# Fitting an antibody Fv to molybdopterin converting factor, subunit 1

The starting design is an antibody Fv, a pair of heavy-chain and light-chain variable domains, which the prediction cannot seat reliably anywhere on its target. That target is an archaeal molybdopterin converting factor, subunit 1, or possibly one domain of it.

Target sequence: MIRIRLMGVFAYLAKARELNVRIEDKKTVDEILREVIPRYDEFKEKIIFINGQPARGDAEVTDGDEIKVMPVLSGG

Starting design: VH: EVKLQESGPSLVKPSQTLSLTCSVTGDSSTEKHWSWIRQFPGNRLEYMGFVYYRVYSSYNPSLKSRISITRDTSKNQYYLDLNSVTTEDTAVYYCANGNGIYWGQGTTVTVSS VL: DIELTQSPATLSVTPGNSVSISCRASQSVIQELGIYLFFWYQQKSHESPRLLIKYANTLLSGIPSRFSGSGSGTDFTLSINSVETEDLAVYFCQQITRLNDTFGGGTKLEIK

Backbone model:
Amino acid sequence: MIRIRLMGVFAYLAKARELNVRIEDKKTVDEILREVIPRYDEFKEKIIFINGQPARGDAEVTDGDEIKVMPVLSGG
Amino acid sequence: EVKLQESGPSLVKPSQTLSLTCSVTGDSSTEKHWSWIRQFPGNRLEYMGFVYYRVYSSYNPSLKSRISITRDTSKNQYYLDLNSVTTEDTAVYYCANGNGIYWGQGTTVTVSS
Amino acid sequence: DIELTQSPATLSVTPGNSVSISCRASQSVIQELGIYLFFWYQQKSHESPRLLIKYANTLLSGIPSRFSGSGSGTDFTLSINSVETEDLAVYFCQQITRLNDTFGGGTKLEIK
């Protein structure tokens, strides 16, 4: 199980502040988040943490990881 | 290109369960957020809820005790079940993606004795 | 829930003139990170709704440039510059909260 904490507008789009997701194989953070956050790709920039550490969207996650994510201000 | 088509009964008796199917064709690999919206006589729109690709669903709080939105990945179909209907559930029912871009044609459901 | 009140309920206009449709929210529409989760739809007779504008002011591809959106907080406006006869429709606003999505009651645009 991977625990995902949603911040900002992502919590509104998903109607949840936290999701628990089972993964069966290795996935990147972006792959998982795209699967669980509606309209994820409409926000070009995101701030992502894996287990409290800053991460890029191409970082791989494994079972037991905790992800925190929020979109970055775009002005648009 | 994604195409959506609603199907199901046009007449349902009070206290029964309304069950509708949304059939999805075209490139569905990018469409993960499937929702149901209904339009009452007089044009008022109500968002009913969604199911998101194999992970979870979320429902309008006013319907939460009566509604279920599910999917069958093998058939590329999404379902609406609304329990214990009354005449106030008479509406046109649309399936749509969560982004509002793709809508079915709508199916009229009348709840009457 | 946030209630959306549209005004006017009906609007009649001569082609070539411009119109504005107002949508007022009972509470501030969420604005985090510079984004309003606020949308405008067009519904022609016997058709399903069509998304015109996302995030209050972003025009979707394929929608004529005579449509535009503006507003903030509780007050949002859809503007149609130089109305054309094919613009005959009912127009709806929509907002998204953590609990629910809600729509305005609609504004019917009639063409003289």

All structures and outcomes here are computed, and none has been checked by experiment. Each mutant is made from, and compared with, the best design so far, called the template. Numbering runs sequentially along each chain, and CDRs are the antibody's binding loops.

## Mutant 1

Q: What does heavy-chain Y52R do in CDR-H2?

A: It is predicted to be highly advantageous, and this mutant becomes the template. With Tyr52 there is no settled pose. Arg52 hydrogen-bonds to the backbone of target Ala14 and Val36 and lies against Leu19 and Val36. Arginine's long reach and multiple hydrogen-bond donors probably let it bridge these separate stretches of the target.

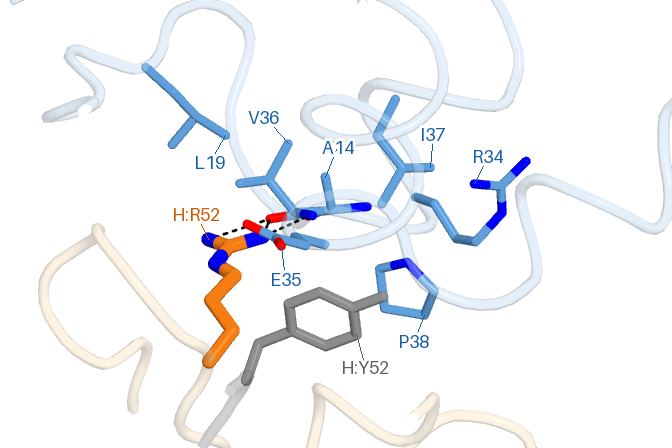
Heavy-chain Y52R, with the old side chain gray, the new one orange, and target residues, including Ala14, Leu19 and Val36, blue. Only one of the repeated predictions is pictured each time, with dashes for its possible hydrogen bonds; the text counts only contacts that most of the models share.

## Mutant 2

Q: How does heavy-chain K32N fare in CDR-H1?

A: The replacement is predicted to be damaging and is dropped. Asn32 touches target Glu35 just as Lys32 does, and heavy-chain His33 and Tyr53 add contact there, so the contacts do not explain the decline. Losing a positive charge near a glutamate may matter.

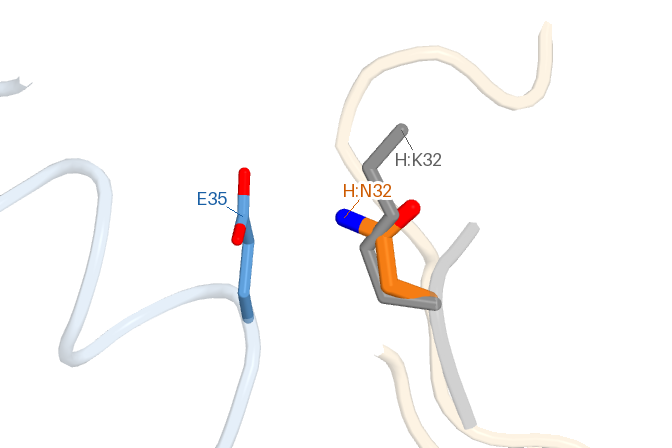
Heavy-chain K32N beside target Glu35.

## Mutant 3

Q: What follows from heavy-chain R52H/light-chain D101E, in CDR-H2 and CDR-L3?

A: Severe damage is predicted, so the template stays. The Fv loses its defined position, and with it Arg52's backbone hydrogen bonds and the salt bridge from Asp101 to target Lys15. Histidine has less reach than arginine, and glutamate holds its charge farther out than aspartate. Either change could be responsible.

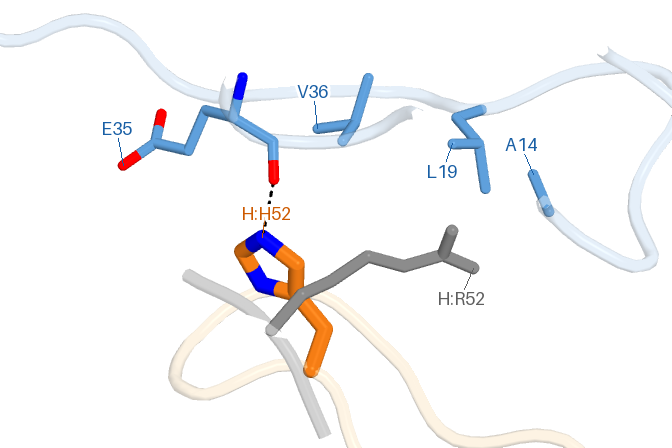
Heavy-chain R52H with target Ala14, Leu19, Glu35 and Val36.

## Mutant 4

Q: What is the effect of light-chain L33I/D101N, in CDR-L1 and CDR-L3?

A: The pair is predicted to be very damaging and is discarded. In the template, Leu33 rests against target Leu73 and Asp101 pairs with Lys15, whereas the mutant cannot be placed reliably. Asparagine removes the charge needed for that salt bridge and isoleucine branches closer to the backbone, but their effects cannot be separated.

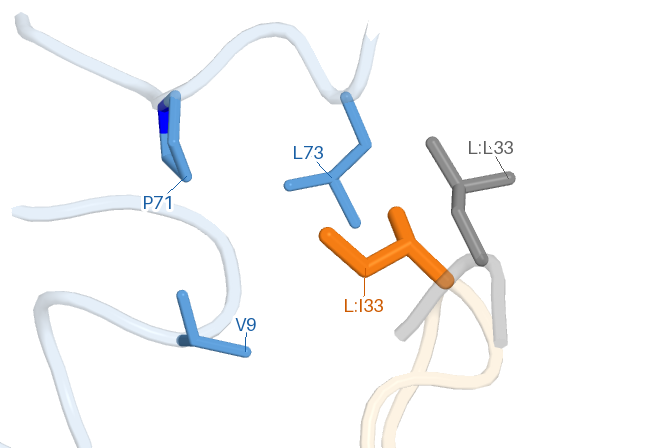
Light-chain L33I, with the mutant laid onto the template's pose, near target Val9, Pro71 and Leu73.

## Mutant 5

Q: How does the design respond to light-chain I30F in CDR-L1?

A: This replacement is predicted to be advantageous and is carried forward. Ile30 touches target Tyr12, while Phe30 reaches both Tyr12 and Val9, suggesting that the broad ring covers this hydrophobic helical patch better. Light-chain Glu32 trades its packing against Val9 for a hydrogen bond to that residue's backbone, and light-chain Arg98 loses touch with target Ala16.

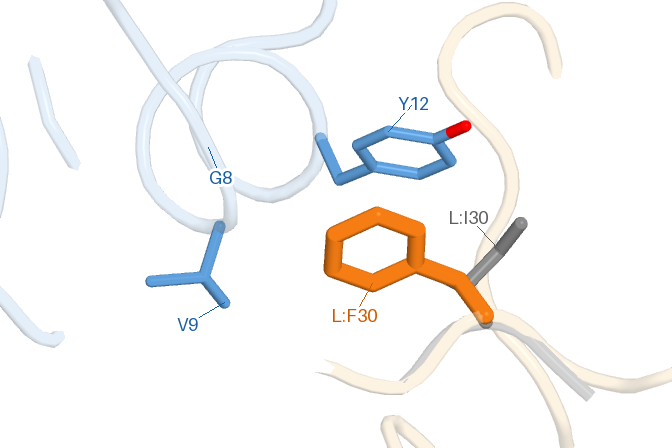
Light-chain I30F with target Gly8, Val9 and Tyr12.

## Mutant 6

Q: What happens with heavy-chain H33Q in CDR-H1?

A: It is predicted to be strongly damaging, leaving the template unchanged. His33 hydrogen-bonds to the backbone of target Arg34 and Glu35 and nestles against Glu35, Ile37 and Pro38. Gln33 keeps only Pro38. Heavy-chain Arg52 takes over those backbone partners but releases target Ala14, so in this setting glutamine seems to unsettle the surrounding network.

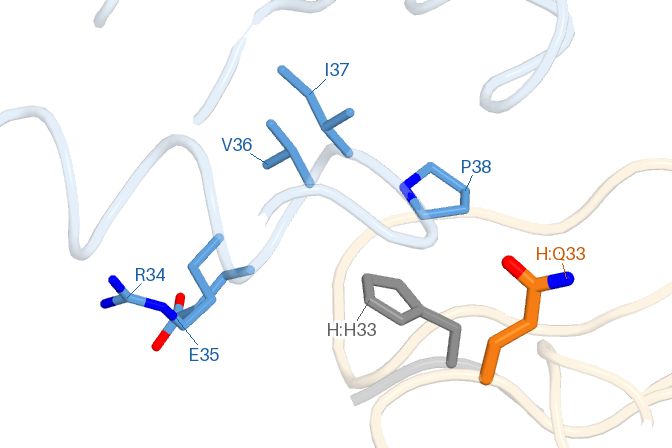
Heavy-chain H33Q beside target Arg34 through Pro38.

## Mutant 7

Q: What does light-chain R98I do in CDR-L3?

A: The prediction is that it is advantageous, and it joins the template. Arg98 lies against target Ala11, Tyr12, Lys15 and Arg17, with its positive charge close to that of Arg17. Ile98 keeps those contacts and adds Ala16. The likely benefit is nonpolar packing without charge repulsion, although light-chain Leu37 loses contact with target Val9.

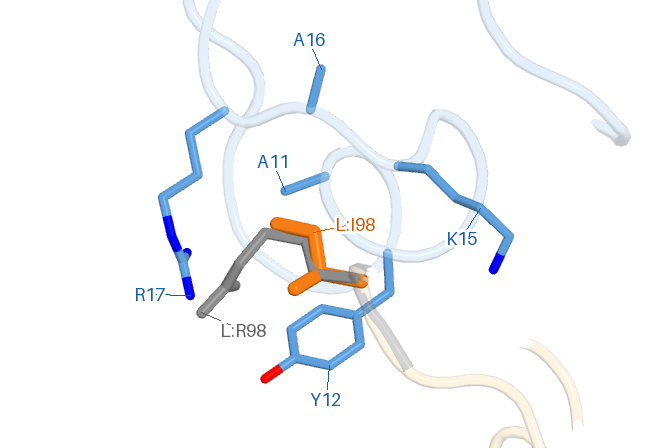
Light-chain R98I with target Ala11, Tyr12, Lys15, Ala16 and Arg17.

## Mutant 8

Q: How does heavy-chain H33Q/light-chain L33N fare, in CDR-H1 and CDR-L1?

A: Together these are predicted to be advantageous, and both are kept. Light-chain Asn33 preserves leucine's contact with target Leu73 and adds a hydrogen bond to its backbone. Heavy-chain Gln33 now maintains histidine's bonds to the Arg34 and Glu35 backbone and touches Pro38, with less packing overall. Given mutant 6, glutamine's effect evidently depends on its setting. The template has also gained light-chain Ile98 since then, and neither new replacement can be credited alone.

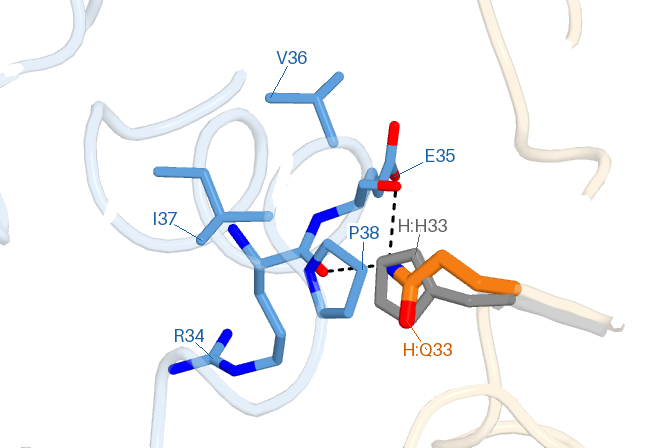
Heavy-chain H33Q with target Arg34, Glu35, Val36, Ile37 and Pro38.

## Mutant 9

Q: What comes of heavy-chain F50V/R52H, both in CDR-H2?

A: This combination is predicted to be highly damaging and is set aside. Phe50 touches target Lys15 and Pro38, but the smaller Val50 makes no lasting contact. His52 retains the Val36 backbone bond and meets Pro38, yet loses Ala14 and Leu19. Heavy-chain Arg54 also lets go of target Arg22 and Ile32. Both shorter side chains may contribute.

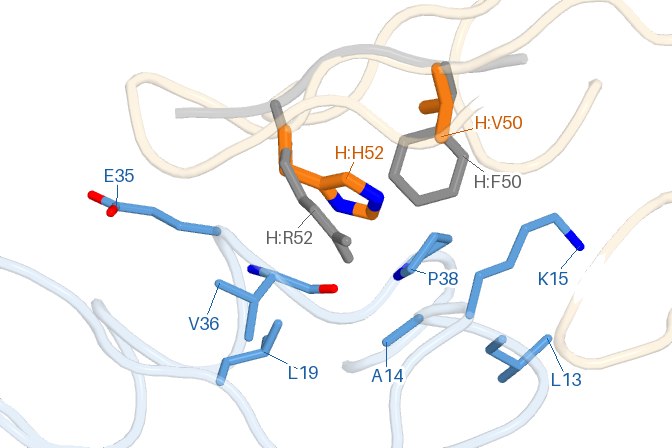
Heavy-chain F50V/R52H with target Ala14, Lys15, Leu19, Val36 and Pro38.

## Mutant 10

Q: What is the result of heavy-chain V55P in CDR-H2?

A: Heavy damage is predicted, and valine stays. Val55 sits against target Val21 and Val36, while Pro55 has no steady partner. Heavy-chain Gln33 also loses its backbone bonds and its Pro38 contact. Proline restricts backbone shape, so it may distort the loop as well as giving up a hydrophobic fit.

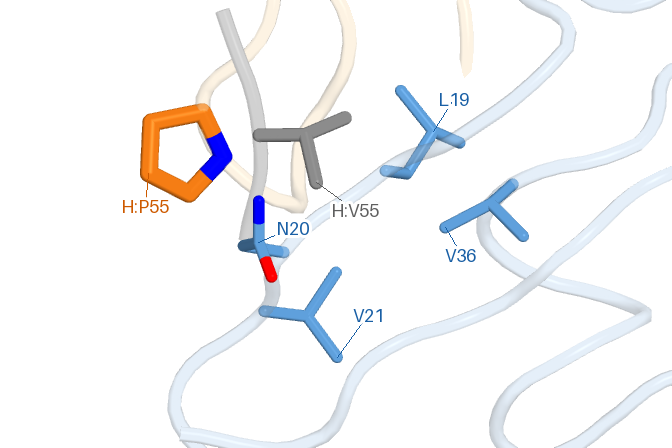
Heavy-chain V55P with target Leu19, Asn20, Val21 and Val36.

## Mutant 11

Q: How does the design take heavy-chain Q33D in CDR-H1?

A: Aspartate is predicted to be very damaging and is not adopted. It still touches target Pro38 but lacks glutamine's bonds to the Arg34 and Glu35 backbone. As in mutant 6, heavy-chain Arg52 takes up those partners and abandons Ala14. A carboxylate normally cannot donate hydrogen bonds to backbone carbonyls, which plausibly explains the loss.

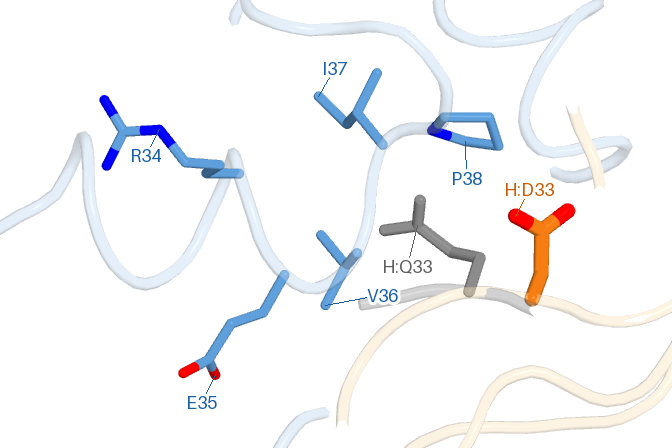
Heavy-chain Q33D beside target Arg34 through Pro38.

## Mutant 12

Q: What does light-chain I98E do in CDR-L3?

A: It is predicted to be severely damaging, so isoleucine remains. Glu98 forms a salt bridge with target Arg17 and still touches Tyr12, but gives up Ala11, Lys15 and Ala16. Heavy-chain Gln33 loses its backbone bonds too. Since isoleucine outperforms both arginine and glutamate, this site appears to favor nonpolar coverage over either charge.

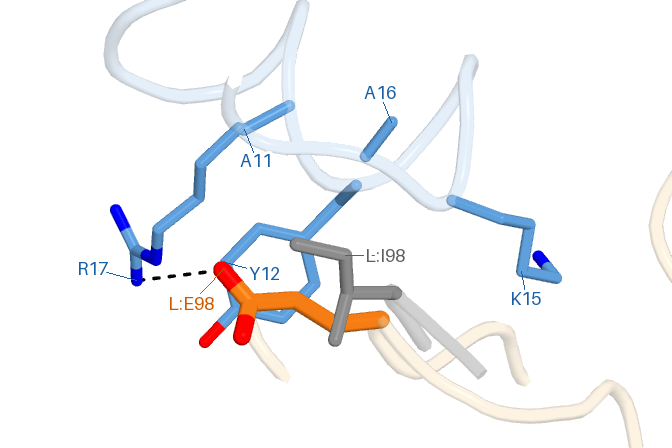
Light-chain I98E with target Ala11, Tyr12, Lys15, Ala16 and Arg17.

## Mutant 13

Q: What follows from heavy-chain R54K in CDR-H2?

A: The replacement is predicted to be strongly damaging and is dropped. Arg54, though near the like charge of target Lys27, forms salt bridges with Asp25 and Glu35, hydrogen-bonds to the Arg22 backbone, and lies against Val21 and Ile32. Lys54 holds none of these steadily. Charge alone seems insufficient without arginine's broad, flat guanidinium group.

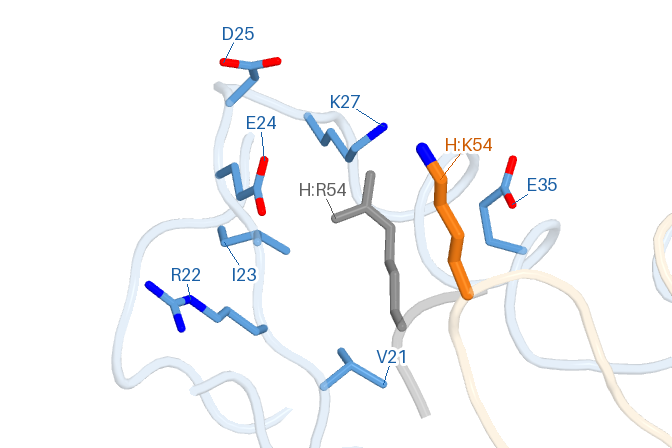
Heavy-chain R54K with target Val21, Arg22, Asp25, Lys27 and Glu35.

## Mutant 14

Q: How does light-chain Y55K fare in CDR-L2?

A: Lysine is predicted to be highly damaging, and the template stands. Tyr55 hydrogen-bonds to target Glu42 and leans on Phe43. Lys55 keeps only the Phe43 contact, forming no salt bridge with the glutamate. Tyrosine's rigid ring probably positions its hydroxyl in a way that flexible lysine cannot imitate.

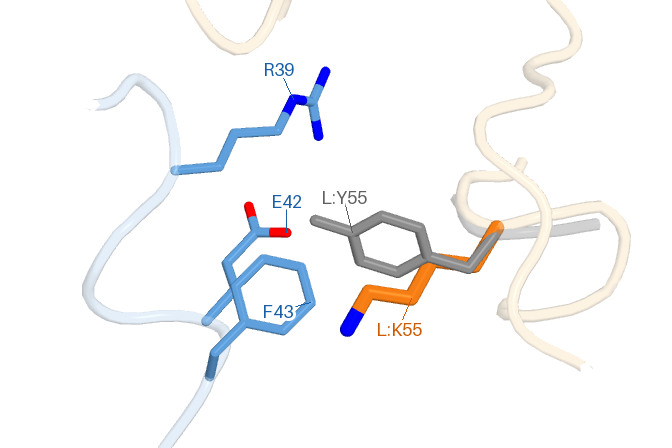
Light-chain Y55K with target Arg39, Glu42 and Phe43.

## Mutant 15

Q: What is the effect of heavy-chain F50W/R54T, both in CDR-H2?

A: The pair is predicted to be very damaging and is not kept. Trp50 retains target Pro38 but exchanges Lys15 for Ala14. Thr54 touches Val21 and Glu35 without arginine's salt bridges or backbone bond, and heavy-chain Val55 loses its hydrophobic partners. Mutant 13 makes the loss of arginine a plausible cause, though tryptophan's share is unknown.

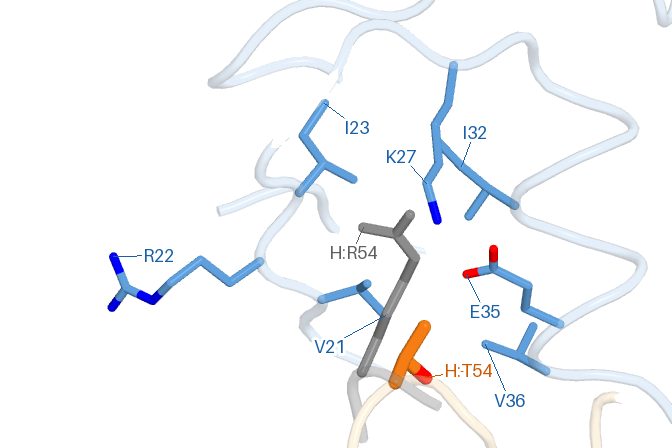
Heavy-chain R54T with target Val21, Arg22, Ile32, Glu35 and Val36.

## Mutant 16

Q: What happens with heavy-chain K32P in CDR-H1?

A: Proline is predicted to be damaging, so lysine stays. Both touch target Glu35, and heavy-chain Arg54 loses contact with Ile32, which explains little. As with asparagine, removing the positive charge may be the cost.

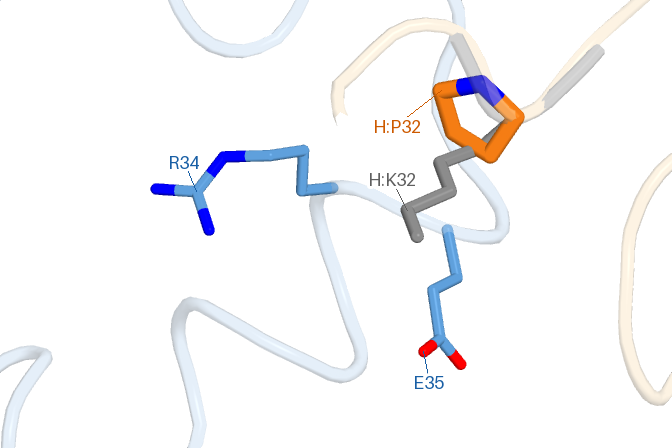
Heavy-chain K32P with target Arg34 and Glu35.

## What this target wants

The best design is mutant 8, carrying heavy-chain H33Q/Y52R and light-chain I30F/L33N/R98I. It is predicted to be far better than the start and has a confidently modelled interface.

Final design: VH: EVKLQESGPSLVKPSQTLSLTCSVTGDSSTEKQWSWIRQFPGNRLEYMGFVRYRVYSSYNPSLKSRISITRDTSKNQYYLDLNSVTTEDTAVYYCANGNGIYWGQGTTVTVSS VL: DIELTQSPATLSVTPGNSVSISCRASQSVFQENGIYLFFWYQQKSHESPRLLIKYANTLLSGIPSRFSGSGSGTDFTLSINSVETEDLAVYFCQQITILNDTFGGGTKLEIK

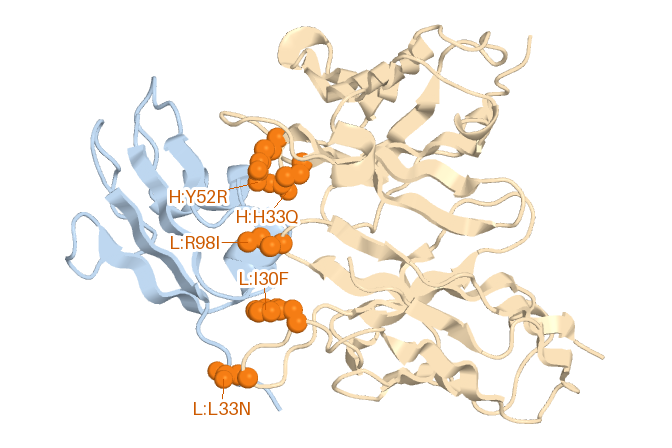
The whole final complex, with the target pale blue, the binder pale orange and the side chains that differ from the start as orange spheres.

On the heavy chain, the predictions favor arginine at 52 to bridge the backbone of target Ala14 and Val36, and arginine at 54 to engage Asp25, Glu35 and the Arg22 backbone. Position 33 suits a donor that reaches the Arg34 and Glu35 backbone, either histidine or, in the right setting, glutamine. Phe50 and Val55 supply hydrophobic contact, and lysine is preferred at 32.

On the light chain, they favor an aromatic ring at 30 against target Val9 and Tyr12, a nonpolar side chain at 98 over the Ala11 to Arg17 patch, and tyrosine at 55 for Glu42 and Phe43. Asn33 bonds to the Leu73 backbone and Asp101 pairs with Lys15, though neither position is varied alone.

The predictions argue against shortening either heavy-chain arginine, proline at heavy-chain 32 or 55, aspartate at heavy-chain 33, and charge at light-chain 98. A complementary charge is a poor trade when it costs the packing and hydrogen bonds already in place.